Variants of a minibinder against an Actinomycetes helix-turn-helix protein

The target is a helix-turn-helix protein from Actinomycetes.

Target sequence: MNHSQWKTRRTRALLGEEVEVSEAYVEAGYAFALGQAVYDRRTALGLSQAELARRAGMTQPQISNIESGGTVPTLALLARLTRALDASLNIALDDDRSSFSFTPHAAA

Starting binder sequence: PSEEEIKEIIIEIIIEMIEILLKILEELKKIIEEKEKEKAEYYKMPGDEEADKKIEELDKELFGLRAIIKSIYAIFRILRKLLKQ

Predicted complex (target, then binder):
């Protein structure tokens, strides 16, 4: 196999990974944006990870994995988390940018 | 150098960049795995304030490592587009 043929086969292999790379990039973006938003809101409330977990009916590892950008929870868990953070969750999804923001409830 | 020779050099550079980034990606994933294992040991000490602080420190480190991985995936998308031209 000559040098040019080797490069063409390697290039095709790298291009075949496009779908996996695109999905990984999008998923990482969701986890990154959510993790930052949860951390910011939790610390603004003065809550520890353990206290937030208790409020949400979750475990501390679940909160930790979310805040470290390691996972995006189910909608059901997001709803419980949002209620525990005393806020509304705003989500905007885009290929290059995802935004998650917690809007505090107005004081009653 | 001919236009064709210049294009071949550019393609070689892009392929080498992708290969280097793949190696870096593998090393970052290994470091994340090691830090997740360390975090799991601290979960064995519930209510321990020092363990909780270590978990939060590791979470910040993991967040930063994952941000680097996200940037590597963004670079892959750019390099792949260049190879298609």

Every structure and binding outcome here is a computed prediction, with no experimental measurement behind it.

The first mutant swaps D to N at position 59, in the second helix of the starting binder, which serves as the baseline. D59 hydrogen-bonds to target Q49 and S64, rests against S64 and S68, and lies near the like charge of E67. The predicted effect is negative. The mutant cannot be placed reliably on the target, so its contacts are unknown. Since asparagine is nearly the same size, the carboxylate's strength as a hydrogen-bond acceptor probably outweighs any repulsion from target E67.

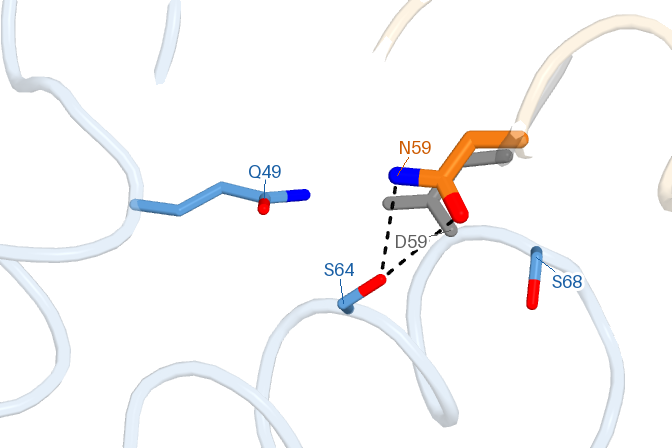
D to N at binder position 59 beside target Q49, S64 and S68, with the old side chain gray, the new one orange and target residues blue. Dashes in these pictures mark polar contacts in a single prediction; only those that persist from model to model count as bonds in the text.

In the first helix, the next swap is K to S at position 39, where the lysine hydrogen-bonds to target S64 and N65. This is predicted to impair binding severely, and no dependable model of the complex emerges. Serine is likely too short to reach the lysine's partners.

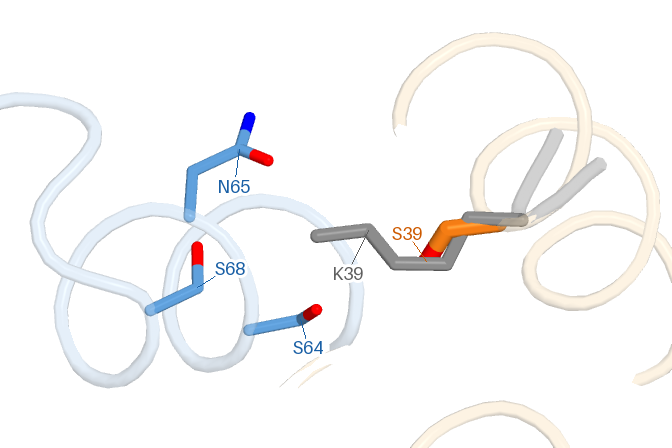
K to S at position 39, overlaid on the baseline pose, with target S64, N65 and S68.

Three swaps come together: E to K at position 56, F to Y at 63 and R to E at 77. Binder E56 forms a salt bridge with target R42, F63 lies against target F32, Q36 and S68, and R77 touches target Y25 while pairing with D96. The predicted effect is strongly negative, and the binding mode is uncertain. Both charge reversals would turn attraction into repulsion, a plausible cause, though no single swap can be blamed.

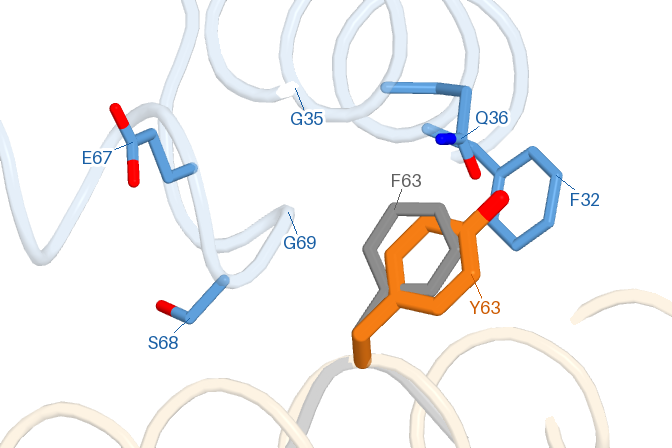
F to Y at position 63, overlaid on the baseline pose, near target F32, Q36 and S68.

Next is Y to R at position 43, in the first helix. Y43 leans on target P61 and hydrogen-bonds to S64. Binding is predicted to suffer. Arginine keeps both contacts and adds a hydrogen bond to target N65, while binder K39 loses its own bond to that residue. Competition between the two positive side chains may outweigh the new contacts, including those gained by binder I18 and E19.

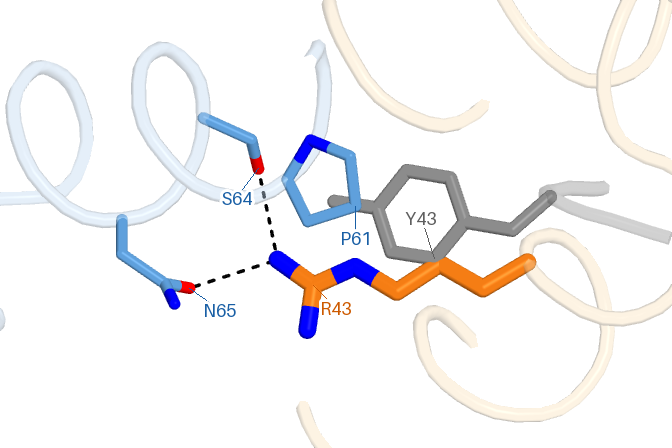
Y to R at position 43, with target P61, S64 and N65.

K to L at position 60 replaces a second-helix lysine that only grazes target Y39. The predicted effect is negative. Leucine settles against Y39 and some contacts appear elsewhere, but binder R66 loses target G70 and binder K70 loses target G29. The added packing may come at the expense of the fit further along the helix.

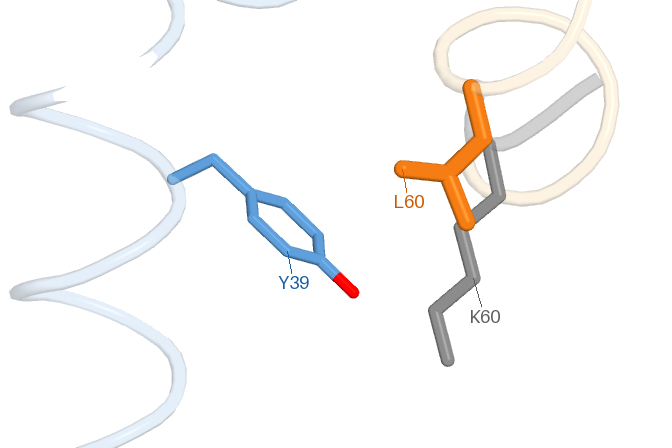
K to L at position 60, beside target Y39.

Another mutant combines F to Y at position 63, R to K at 66 and R to L at 77. In the baseline, F63 meets target F32, Q36 and S68, and R77 meets target Y25 and D96. Binder R66 hydrogen-bonds to the backbone and side chain of target S68 and lies along loop residues G69 and G70. The set is predicted to impair binding. Y63 bonds to the backbone of target F32 but leaves Q36, K66 abandons S68 and the loop for F32, and L77 touches target S22 and Y25. Losing the arginine's hold on S68 is a reasonable suspect, but it is not tested alone.

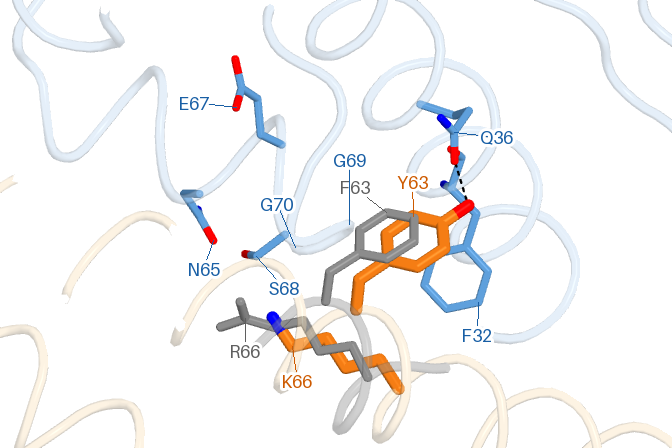
F to Y at position 63 and R to K at 66, with target F32, Q36, S68, G69 and G70.

Y to I at position 43 is then joined by L to A at 62 and K to I at 84. Y43 contacts target P61 and S64, L62 touches target S68, and K84 has no consistent partner. Here the predicted effect is negative, with no trustworthy pose to inspect. Smaller side chains at 43 and 62 may leave the target surface from P61 to S68 poorly covered.

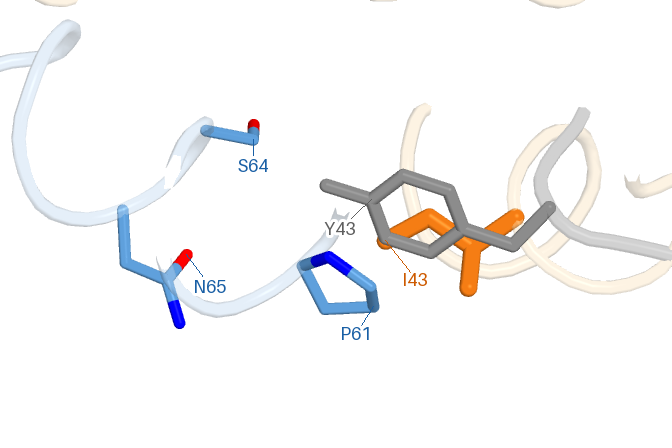
Y to I at position 43, with target P61, S64 and N65.

Y to F at position 73 removes the hydroxyl from a second-helix ring that sits on target V21, A24 and Y25. Predicted binding is essentially unchanged, and the starting design remains the baseline. Phenylalanine covers the same residues, which suggests that the ring does the work on this hydrophobic patch.

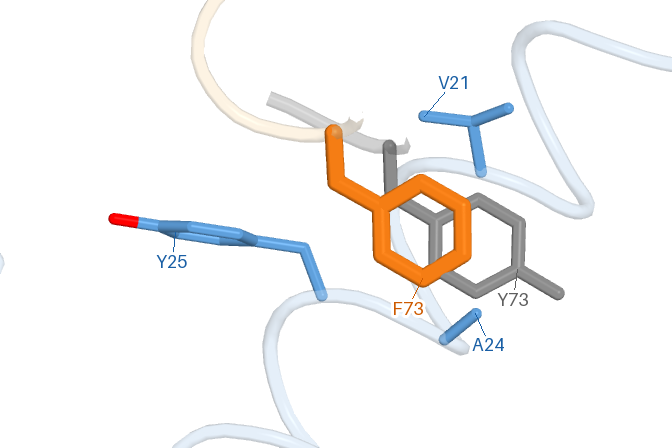
Y to F at position 73, against target V21, A24 and Y25.

Toward the end of the second helix comes R to Y at position 80, where arginine rests on target L15 and E18. The swap is predicted to improve binding and enters the baseline. Tyrosine contacts target L14, L15, E18 and V21 and hydrogen-bonds to the L14 backbone. Binder Y73 also reaches target A28, and binder K84 reaches target L15. An uncharged, largely nonpolar side chain probably suits these leucines and valine better than arginine does.

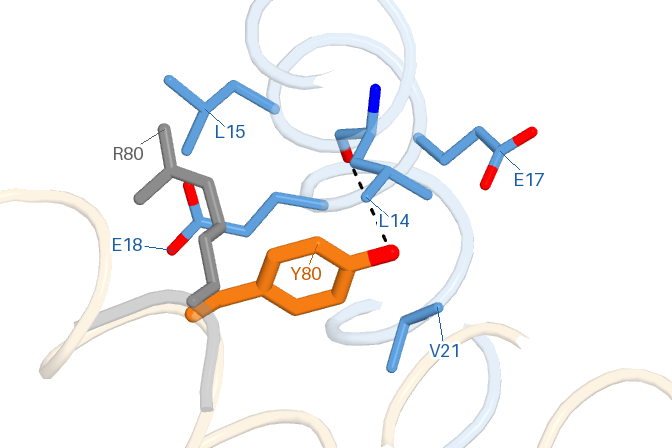
R to Y at position 80, among target L14, L15, E18 and V21.

The same site then goes from Y to I at position 80, removing the ring that spans target L14, L15, E18 and V21 and the hydroxyl bonded to L14. The predicted effect is neutral, so Y80 stays. Isoleucine touches only target E18, and binder Y73 loses target A28. The contacts do not explain the tie, but it hints that nonpolar character matters more here than the hydrogen bond.

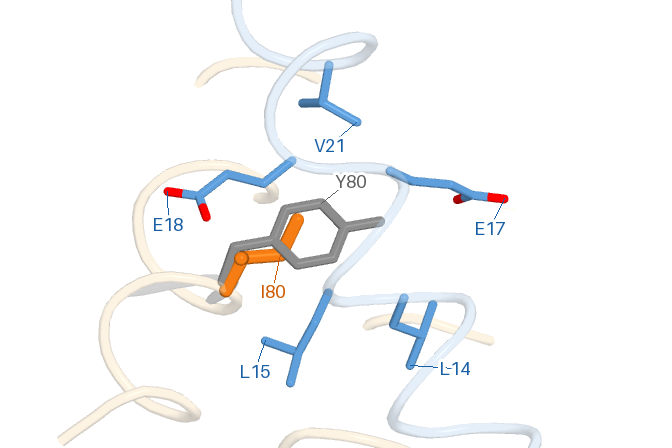
Y to I at position 80, among target L14, L15, E18 and V21.

Y to H at position 43 changes the ring that touches target P61 and bonds to S64. The predicted effect is positive, and H43 joins Y80 in the baseline. Histidine gives up the hydrogen bond and fits against target Q60 as well as P61. A compact ring may match this spot better than tyrosine or the long, charged arginine, even though both of those bond to S64.

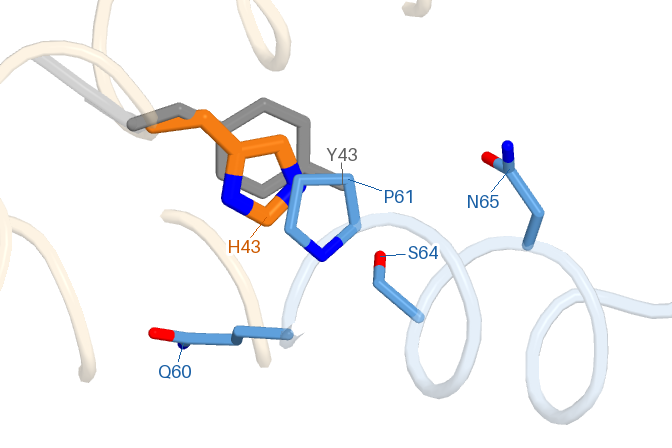
Y to H at position 43, with target Q60, P61 and S64.

R to L at position 77 is now tried alone. The arginine lies on target Y25 and forms a salt bridge with D96. Little change in binding is predicted, and the baseline keeps R77. Leucine loses the bridge but nestles among target V21, S22 and Y25, so the extra packing seems to roughly repay the lost charge pair.

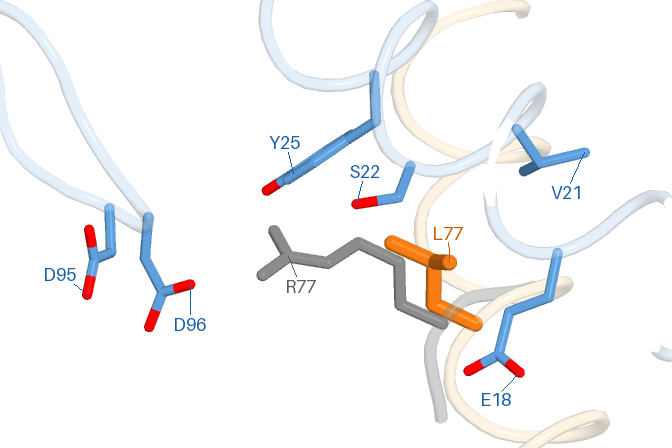
R to L at position 77, with target V21, S22, Y25 and D96.

K to L at position 60 returns on the baseline carrying H43 and Y80, where the lysine still only brushes target Y39. The predicted effect is strongly negative. Leucine again presses on Y39, and the binder shifts on the target. Binder I15 and I18 leave target L14 and meet T11, while binder E19 loses its salt bridge to target R10. Both tests of this swap suggest that leucine here disturbs the seating of the wider interface.

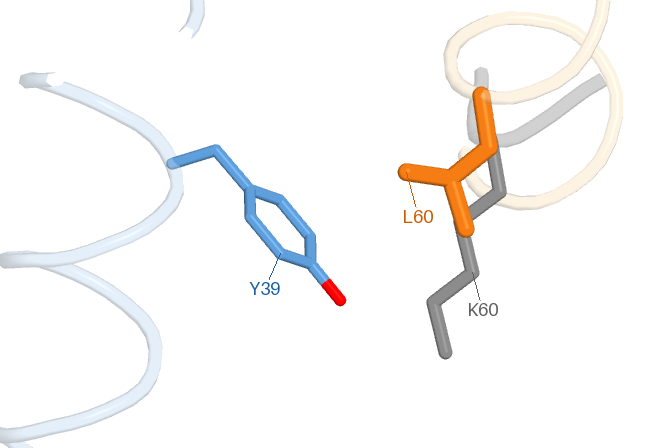
K to L at position 60, next to target Y39.

The following mutant carries A to G at position 67, R to L at 77 and Y to I at 80. In the baseline, A67 touches target F32, R77 contacts target Y25 and D96, and Y80 now lies on target L14, E17, E18 and V21. Together the swaps are predicted to improve binding, and all three are kept. G67 hardly reaches F32, L77 covers V21, S22 and Y25, and I80 meets L14, L15 and E18. Binder E12 gains a salt bridge to target R10, and binder F76 reaches target E17. Removing the alanine methyl might let the aliphatic side chains seat better. However, L77 and I80 each make little difference as single swaps and G67 is never tried alone, so the credit belongs to the combination.

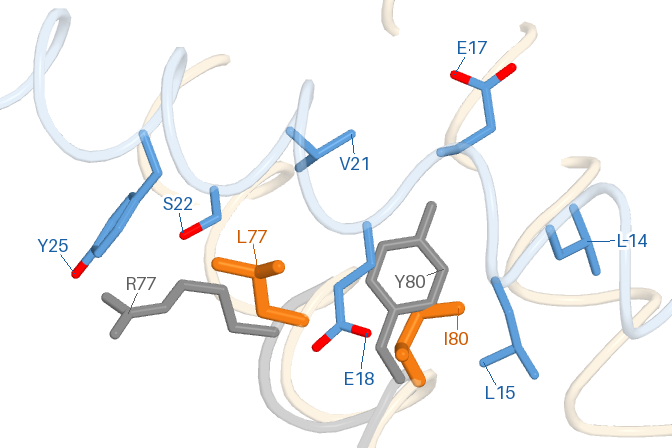
Y to I at position 80 and R to L at 77, with target L14, L15, E18, V21, S22 and Y25.

F to I at position 63 replaces the ring resting on target F32, Q36 and S68 with a branched side chain. This is predicted to impair binding. Isoleucine keeps those neighbours and adds target G35, but binder K70 loses target F32 and binder F76 loses target E17. A flat aromatic face likely complements F32 better.

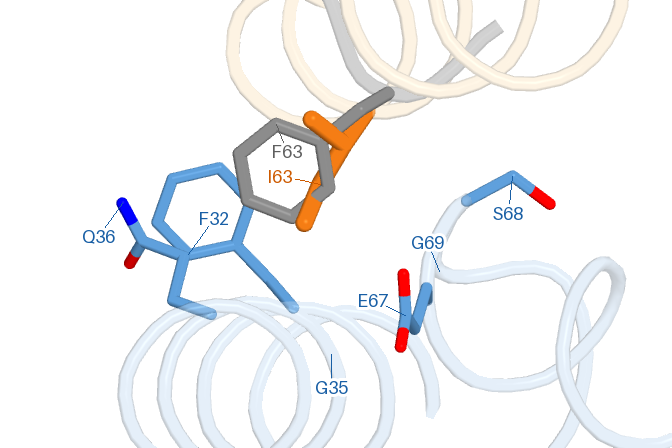
F to I at position 63, with target F32, G35, Q36 and S68.

A further mutant has H to Y at position 43, Y to W at 73 and L to Q at 77. H43 sits on target Q60 and P61, Y73 on target V21, A24, Y25 and A28, and L77 on target V21, S22 and Y25. A large loss of binding is predicted. Y43 regains the bond to target S64 but leaves Q60, as does binder D52. W73 misses target A28, and Q77 hydrogen-bonds to target S22 while losing V21. Undoing the histidine probably contributes, given its result as a single swap. The shares of the bulkier ring and the polar glutamine cannot be separated.

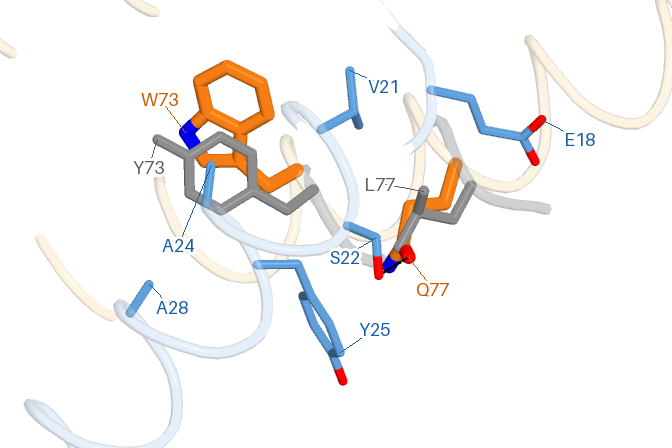
Y to W at position 73 and L to Q at 77, with target V21, S22, A24, Y25 and A28.

The best design overall is the baseline with Y to H at position 43, A to G at 67, R to L at 77 and R to I at 80. It is predicted to bind far better than the start, and its interface is modelled with confidence.

Final binder sequence: PSEEEIKEIIIEIIIEMIEILLKILEELKKIIEEKEKEKAEYHKMPGDEEADKKIEELDKELFGLRGIIKSIYAIFLILIKLLKQ

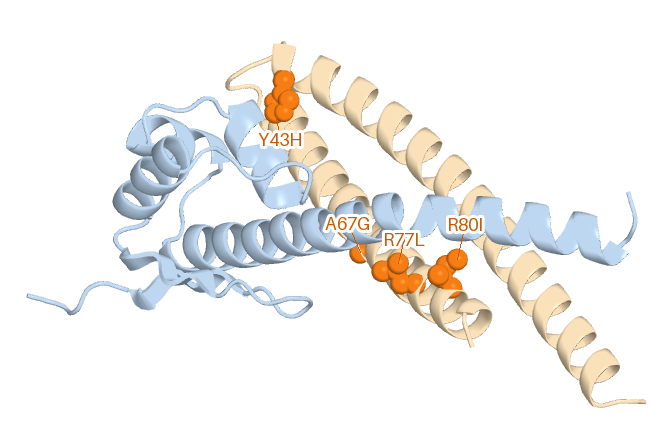
The whole final complex, with the target pale blue, the binder pale orange and the side chains that differ from the start as orange spheres.

Against this target, the predictions favor a precise polar network around target S64 to S68. On the binder, that means the long lysine at 39, aspartate at 59 and a compact histidine at 43 against target Q60 and P61. Binder R66 on target S68 and the adjoining loop, and binder E56 opposite target R42, also look worth keeping, although they are only changed in combinations.

Along the target stretch from L14 to F32, the predictions favor mostly nonpolar packing: phenylalanine at binder position 63, tyrosine or phenylalanine at 73, and tyrosine or isoleucine at 80. Leucine or arginine serves at 77, with the best result coming from G67, L77 and I80 together. They disfavor serine at 39, arginine at 43, asparagine at 59, isoleucine at 63 and probably charge reversals at the salt bridges. Leucine at 60 is also best avoided, since its new contact with target Y39 comes with weaker predicted binding overall.